# Designing a nanobody against DesR

The target is the two-component system response regulator DesR from Arthrobacter.

Target sequence: MSIRLVIADDQALVRGALAALLGLEPDIEVVAELGDGTGVAAAVVEHSADVAMLDVEMPGLDGISAAAAVRRAAPSCRVLMVTTFGRPGYLKRAMQAGASGFVVKDTPARQLAEAVRRVHQGLRVVDPVLAAESLTAGDSPLTEREGEVLKAAYDGGTVADIAKSAMLSEGTVRNYLSAAMAKTGGRTRAEAVRIAEDNGWLL

Starting nanobody, numbered sequentially along the chain: QVQLVESGGGLVQAGGSLRLSCAASGFTIKDKYAAWYRQAPGKEREWVAAIEKYISRKKYADSVKGRFTISRDNAKNTVYLQMNSLKPEDTAVYYCYVLGDWDYWGQGTQVTVSA

Predicted structure:
């Protein structure tokens, strides 16, 4: 019968437009809309959703974390990631979290509807250009600690601020930053963050 | 039994402060994503603040930056929201959220800010 679809996207206009356009399809029913990844797994269970369509970057809980929660709570529900930025590291992490598909958000609505149908049928749906890029840049060279420290420094955190927040010494924080710069090849913190973000190694 | 219990809500005049607490039982909050959400009557629930799992990096909605501070105390297994310079627009039910094995929500605590 109808594919029961949950949509999570933090941009209310984009979320509303996707729900309206996909809801025009005779075989797709949008059963819930959420503004971030929080509560997606609960909504999937509550509404017996067949597919969850999740944005990656959301201010509250991110979509990759939400995909993992859906996998645990409702393993029969398929997850389709839809992202503004098709980053190879996002693809890798999404697939590891149990996503069945990964497409960019500027995909035409007809193709998004087809992606929903294909993942519901048990197929994988991945943008072929992004899949190829993931072969070389999908694995992050950063540890979780290194990535978090690098991002905190980029967001304006001083070494002292980060050390206090993380309950680490300033020397340890500097070591994480130095390692992150070396591993990304960035010559500055800003360059290291940019390289890591462009590759999808930070969330 | 897993439980999140919020406290510290109440009535306060604009410009005042409140500190919300969210005590967790049945699991530990250490190294877990925690957040505060709020819902005003007739509005969608909205994210307010979050604390990340490993280095406790803190994030805030634009509407509360500079006024609200999220924190946690692992020894007390509790998440806090310090709310300063409160405005009538901050009036809502505030919910604690922690991502453990599942999505865990508190029952909510009312905050009312009078003009």
């Amino acid at each position: 019968m109808s594919i029961r679809l949950v949509i999570a996207d933090d941009q209310a206009l984009v979320r509303g437009a996707l729900a309206a356009l996909l809801g025009l399809e005779p075989d797709i029913e949008v059963v819930a809309e959420l503004g971030d990844g929080t509560g997606v797994a609960a909504a999937v269970v509550e509404h017996s959703a067949d597919v969850a369509m999740l944005d990656v970057e959301m201010p509250g809980l991110d979509g990759i974390s939400a995909a993992a929660a859906v996998r645990r709570a409702a393993p029969s529900c398929r997850v389709l990631m839809v992202t503004t930025f098709g980053r190879p590291g996002y693809l890798k992490r999404a697939m590891q979290a149990g996503a069945s598909g990964f497409v960019v958000k500027d995909t035409p609505a007809r193709q998004l509807a087809e992606a929903v149908r294909r993942v519901h049928q048990g197929l994988r749906v991945v943008d072929p250009v992004l899949a190829a890029e993931s072969l070389t840049a999908g694995d992050s060279p950063l540890t979780e600690r290194e990535g978090e420290v690098l991002k905190a420094a980029y967001d304006g955190g001083t070494v002292a601020d980060i050390a206090k927040s993380a309950m680490l010494s300033e020397g340890t924080v500097r070591n994480y930053l130095s390692a992150a710069m070396a591993k990304t090849g960035g010559r500055t913190r800003a360059e290291a963050v940019r390289i890591a973000e462009d590759n999808g190694w930070l969330l | 039994q897993v439980q999140l219990v919020e406290s510290g809500g109440g009535l306060v005049q604009a410009g005042g402060s409140l500190r919300l607490s969210c005590a967790a039982s049945g699991f530990t909050i250490k190294d877990k994503y925690a957040a505060w959400y709020r819902q005003a009557p007739g509005k969608e629930r909205e994210w307010v603040a979050a604390i990340e799992k490993y280095i406790s990096r803190k994030k805030y909605a634009d509407s509360v930056k500079g006024r609200f501070t999220i924190s946690r105390d692992n020894a007390k297994n509790t998440v806090y929201l310090q709310m300063n310079s409160l405005k009538p627009e901050d009036t809502a039910v505030y919910y604690c959220y922690v991502l453990g094995d599942w999505d865990y929500w508190g029952q909510g605590t009312q905050v009312t800010v009078s003009a």

Every structure and binding effect here is a computed prediction, plausible but unmeasured.

## Trial 1

Problem: With the starting nanobody as the reference, what does Y33D+Y54F do in CDR1 and CDR2?

Solution: Predicted binding is far weaker. In the reference, binder Tyr33 rests against target Gly60 and Leu61 and hydrogen-bonds to their backbone, while Tyr54 lies against target Glu144 and Glu148. The variant cannot be placed reliably. Aspartate may be too short to replace Tyr33, though Phe54's missing hydroxyl could also matter.

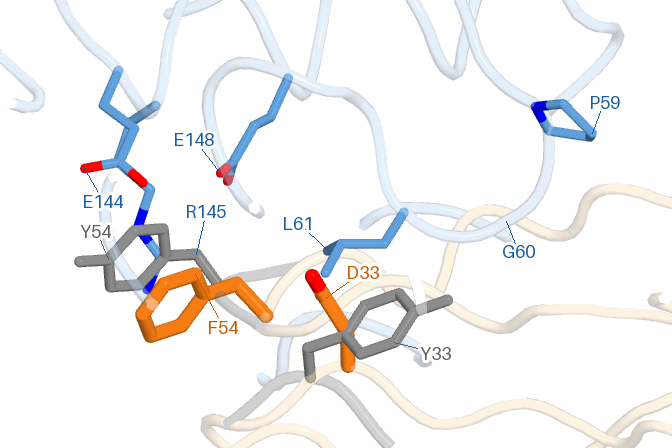
Y33D+Y54F near target Gly60, Leu61, Glu144 and Glu148, with old side chains gray, new ones orange and target residues blue. Throughout, dashed lines are the polar contacts of just the one model drawn; the description keeps to bonds found in a majority of the models.

## Trial 2

Problem: How does Y54E+I55V, in CDR2, compare with the reference?

Solution: Computed binding goes down, and the binding position becomes uncertain. Binder Ile55 normally nestles against target Glu148, Val149 and Ala166, and valine would fill less of that space. Glu54 would also bring negative charge toward target Glu144 and Glu148.

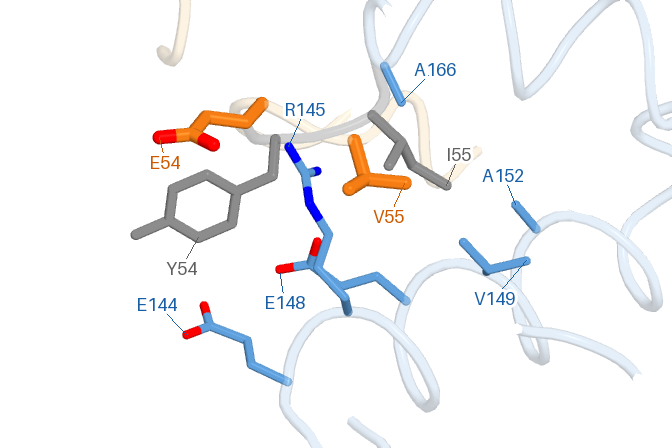
Y54E+I55V near target Glu144, Glu148, Val149 and Ala166.

## Trial 3

Problem: What happens when CDR3 receives L99P+D103V?

Solution: The modelled interface deteriorates sharply, leaving no dependable arrangement. Binder Leu99 had leaned on target Leu61, while Asp103 only grazed target Gly39, Ala41 and Ala42. Proline may distort the loop, and valine offers no polar group.

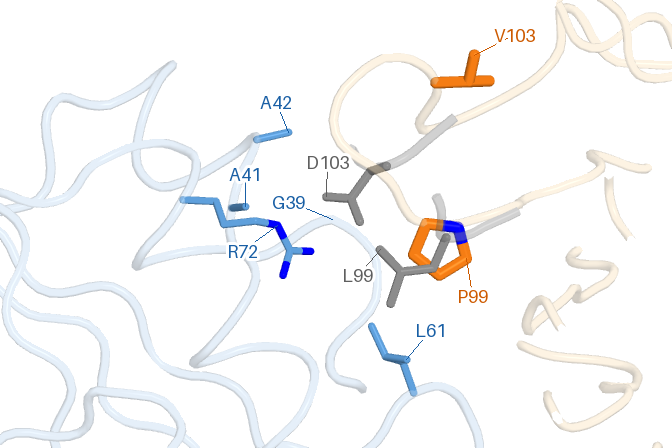
L99P+D103V laid onto the reference pose, near target Gly39, Ala42 and Leu61.

## Trial 4

Problem: What is the effect of Y33F+Y97T, in CDR1 and CDR3?

Solution: The variant is predicted to bind much worse, and its placement is unresolved. Phe33 keeps a ring but lacks the hydroxyl for bonding to the target backbone at Gly60 and Leu61. Thr97 removes the ring that covered target Thr38. Either loss could be responsible.

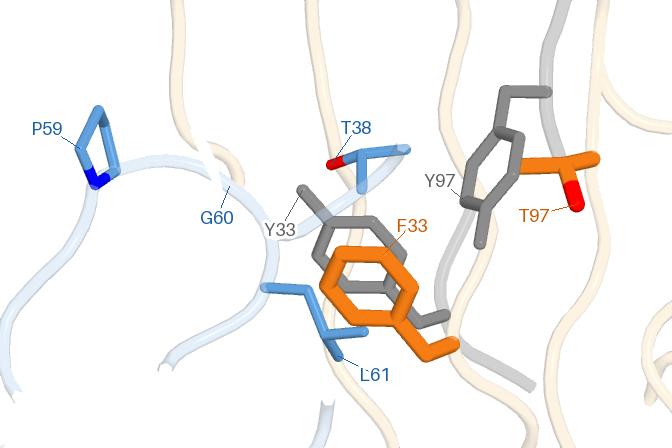
Y33F+Y97T near target Thr38, Gly60 and Leu61.

## Trial 5

Problem: How does the nanobody fare with R57T+Y97R, in CDR2 and CDR3?

Solution: Computed binding drops steeply, with no trustworthy complex. Binder Arg57 had lain along target Lys151 and Ala152 and formed a salt bridge with Asp155, which short, neutral threonine cannot do. Arg97 puts a flexible, charged chain where a ring met target Thr38.

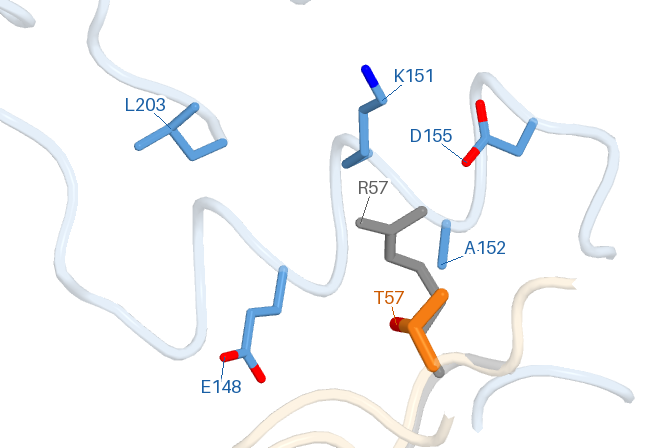
R57T laid onto the reference pose, near target Lys151, Ala152 and Asp155.

## Trial 6

Problem: What follows from Y54N+Y97L?

Solution: Predicted binding is much weaker, and the variant's orientation is unclear. The binder gives up two rings, one against target Glu144 and Glu148 and one against target Thr38. The smaller replacements may cover these surfaces less well.

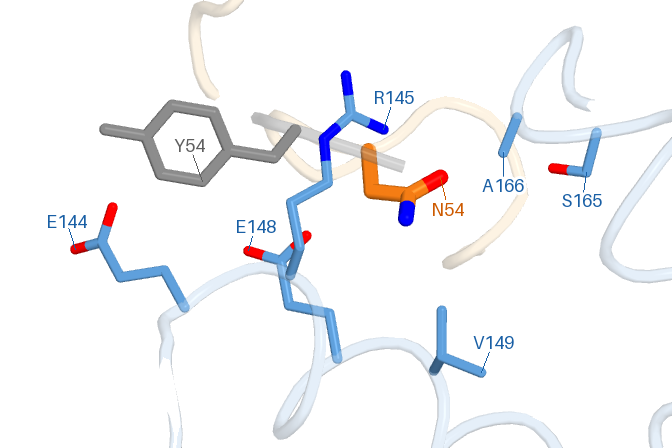
Y54N laid onto the reference pose, near target Glu144, Arg145 and Glu148.

## Trial 7

Problem: What does Y54H+L99A change?

Solution: The modelled interface deteriorates greatly, and no convincing placement emerges. Binder His54 offers target Glu144 and Glu148 a smaller, more polar ring. Ala99 is probably too short to reproduce leucine's hydrophobic contact with target Leu61.

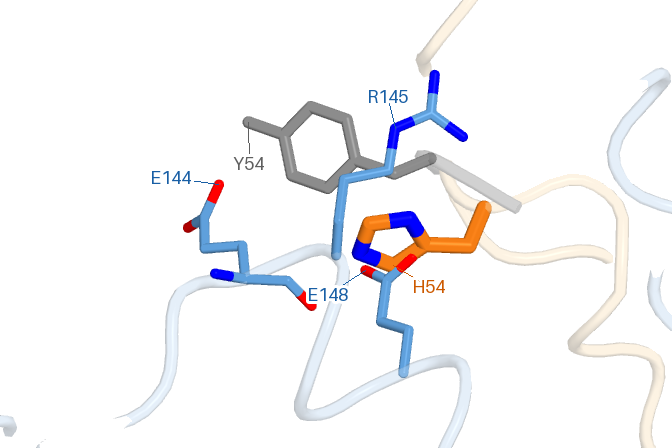
Y54H laid onto the reference pose, near target Glu144, Arg145 and Glu148.

## Trial 8

Problem: What comes of G100A+D103E, in CDR3?

Solution: Computed binding goes up, and this variant becomes the reference. Binder Ala100 only brushes target Arg72, as glycine did. Where Asp103 scarcely met the target, Glu103 rests against Gly39 and hydrogen-bonds to the backbone of Gly39 and Ala42. Its extra methylene plausibly improves reach, although alanine might also help by stiffening the loop.

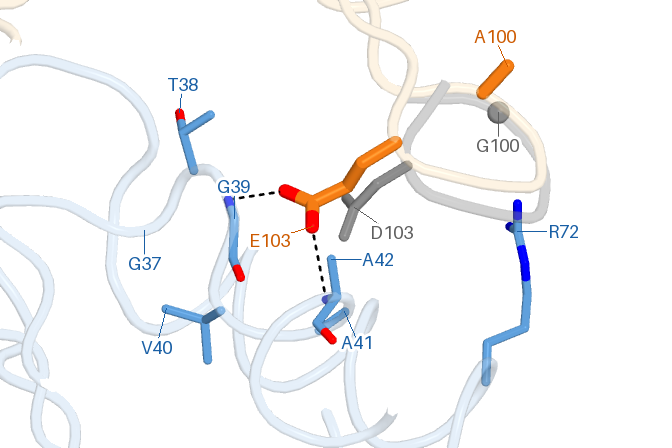
G100A+D103E near target Gly39, Ala42 and Arg72.

## Trial 9

Problem: How does K53P+Y54I, in CDR2, affect the reference?

Solution: The variant is predicted to bind better, so both substitutions are carried forward. Binder Ile54 keeps tyrosine's contacts with target Glu144 and Glu148 and adds Arg145, perhaps fitting against the nonpolar stems of these charged helix residues. Neither Lys53 nor Pro53 steadily touches the target, so any benefit from proline may come through loop shape.

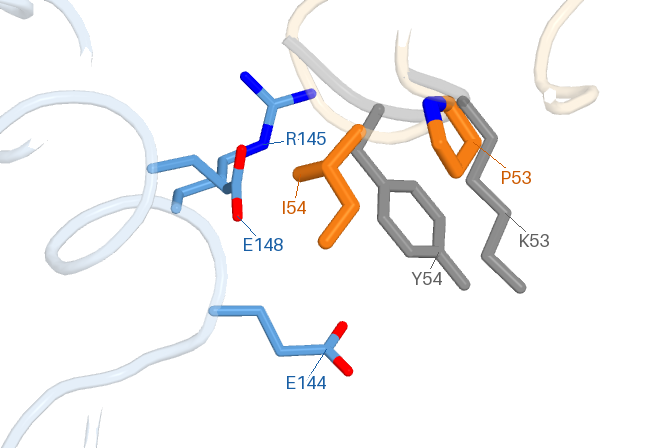
K53P+Y54I near target Glu144, Arg145 and Glu148.

## Trial 10

Problem: What is the result of E52K+W102I, in CDR2 and CDR3?

Solution: The modelled interface improves, and both substitutions join the reference. Binder Glu52 had only skimmed the like-charged target Glu148. Lys52 forms a salt bridge with it and hydrogen-bonds to the backbone of target Leu203. Binder Arg57 also gains contact with Glu148 as Ile54 loses it.

Binder Ile102 gives up tryptophan's contact with target Ala73 and makes no lasting new one. The charge reversal is the likelier source of the gain, though it is not tested alone.

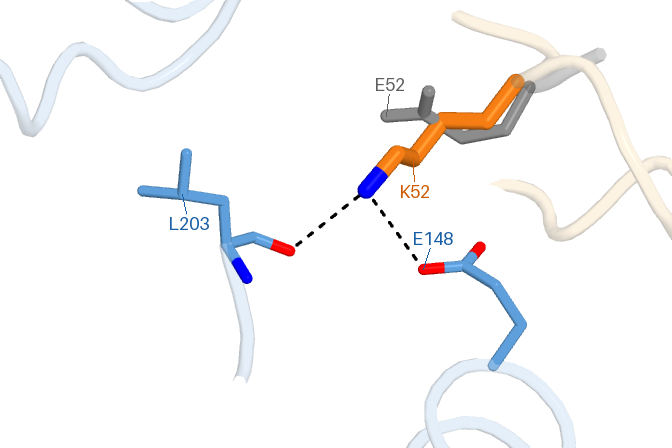
E52K near target Glu148 and Leu203.

## Trial 11

Problem: How does Y33E+L99E compare with the reference?

Solution: Predicted binding is weaker. Binder Tyr33's backbone bonds to the target and its contact with Leu61 give way to a faint touch of Glu33 on target Gly60. Leu99 had lain against target Leu61 and Ala69, whereas Glu99 just grazes Leu61 and Arg72. This largely nonpolar patch seems ill-suited to acids.

Binder Tyr37 also loses its hydrogen bonds to target Asp36 and Thr38. New contacts from Ile54 to target Glu148 and from Glu103 to target Thr38 evidently do not compensate.

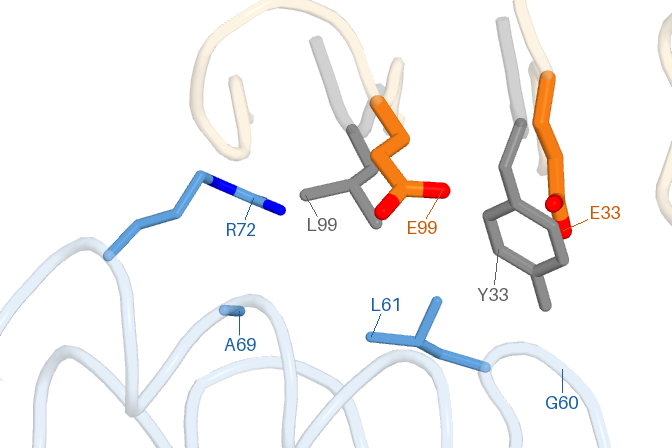
Y33E+L99E near target Gly60, Leu61, Ala69 and Arg72.

## Trial 12

Problem: What happens with R57I+E103D?

Solution: Computed binding falls a long way. In this reference, binder Arg57 forms a salt bridge with target Glu148 and bonds to the Leu203 backbone, despite the like charge of nearby target Lys151. Ile57 only rests against Glu148 and Ala152, and binder Lys52 loses its salt bridge too.

Binder Asp103 still touches target Gly39 and Ala42 but bonds only to Gly39. Elsewhere, binder Ile55 leaves target Val149, and binder Lys59 loses its bond to the target's Pro59 backbone. The damage appears to spread beyond the substituted positions.

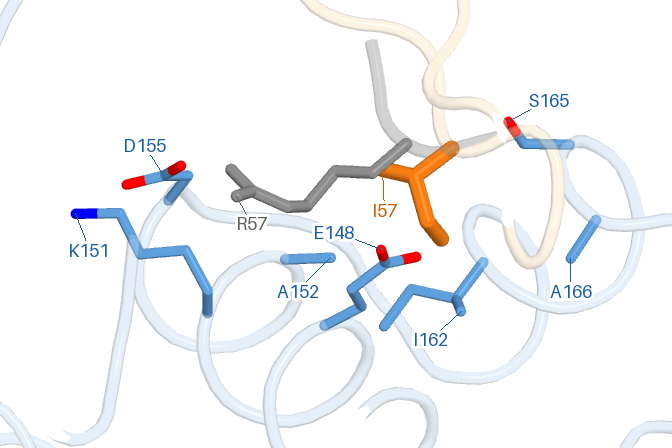
R57I near target Glu148, Lys151 and Ala152.

## Trial 13

Problem: What does I54D+R57Y do in CDR2?

Solution: The variant is predicted to bind far worse. Binder Asp54 trades isoleucine's contacts with target Glu144 and Arg145 for probable repulsion from Glu144. Tyr57 lies along target Lys151 and Ala152 and hydrogen-bonds to Asp155, but drops arginine's links to Glu148 and Leu203. Binder Lys52 again loses its salt bridge, and Lys59 and Glu103 shed contacts.

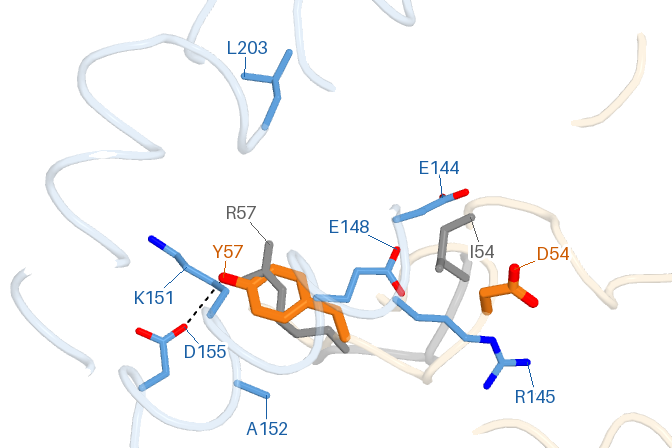
I54D+R57Y near target Glu144, Arg145, Glu148 and Asp155.

## Trial 14

Problem: How does the reference respond to Y33G+L99R?

Solution: The modelled interface deteriorates severely, and the variant has no reliable position. Binder Gly33 has no side chain to offer target Gly60 and Leu61. Arg99 would place a charge where leucine met target Leu61 and Ala69, possibly near the positive target Arg72.

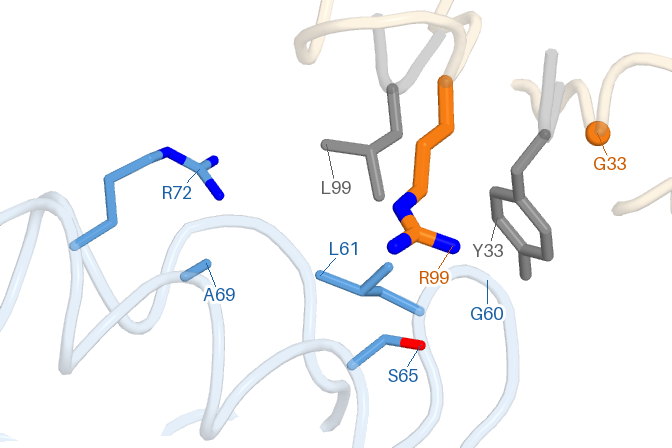
Y33G+L99R near target Gly60, Leu61, Ala69 and Arg72.

## Trial 15

Problem: What is the effect of K52Y+R57H?

Solution: Predicted binding is far weaker. Binder Tyr52 bonds to the backbone of target Gly60, and His57 touches target Ala152 and bonds to Asp155. Both salt bridges to target Glu148 and both bonds to Leu203 disappear, and binder Tyr37, Lys59 and Glu103 lose contacts. Although binder Ile54 regains Glu148, the new interactions seem a poor substitute for paired charges.

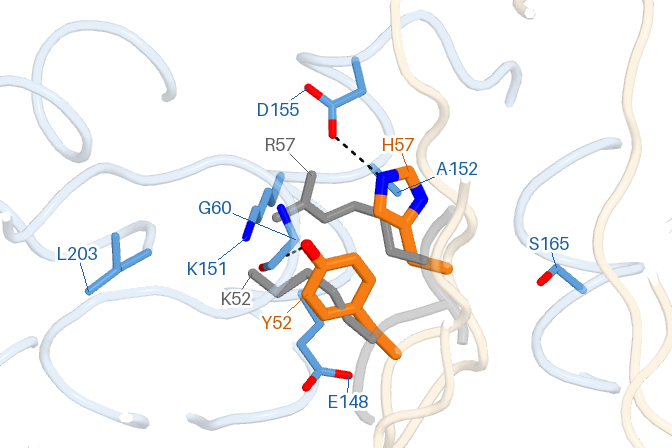
K52Y+R57H near target Gly60, Glu148, Asp155 and Leu203.

## What DesR wants from a binder

The best design comes from trial 10 and carries E52K+K53P+Y54I+G100A+W102I+D103E. It is predicted to bind far better than the starting nanobody, with a confidently modelled interface.

Final sequence: QVQLVESGGGLVQAGGSLRLSCAASGFTIKDKYAAWYRQAPGKEREWVAAIKPIISRKKYADSVKGRFTISRDNAKNTVYLQMNSLKPEDTAVYYCYVLADIEYWGQGTQVTVSA

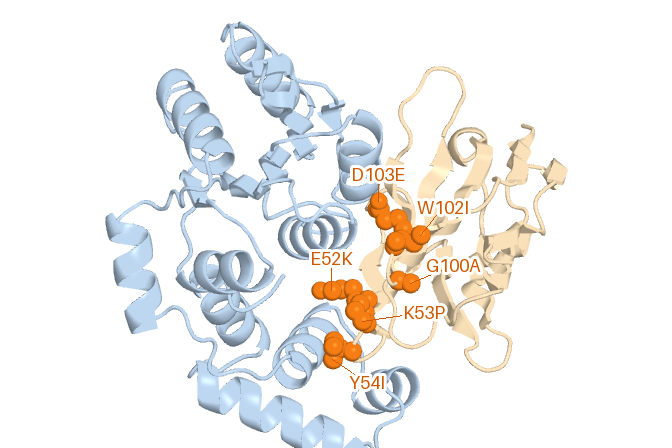
The final complex, with the target pale blue, the binder pale orange and side chains that differ from the start as orange spheres.

Because substitutions come in pairs, preferences at single positions are inferences. Around target Glu148, the predictions favor long, positive side chains, binder Lys52 and Arg57, which also reach the Leu203 backbone. Beside them, branched hydrophobic Ile54 and Ile55 cover target Glu144, Arg145, Val149 and Ala166.

At the target's Gly60 and Leu61 loop, the predictions favor binder Tyr33, with both ring and hydroxyl, and a nonpolar Leu99. Binder Tyr37, Tyr97 and Trp105 surround target Thr38, while Glu103 reaches the backbone of target Gly39 and Ala42. In the framework, binder Glu44 pairs with target Arg15 and Trp47 rests on target Pro59 and Gly60, though neither is varied.

The predictions argue against acids at binder positions 52 and 54, losing the positive charge at 57, replacing the tyrosines at 33 and 97, and putting small or charged residues at 99.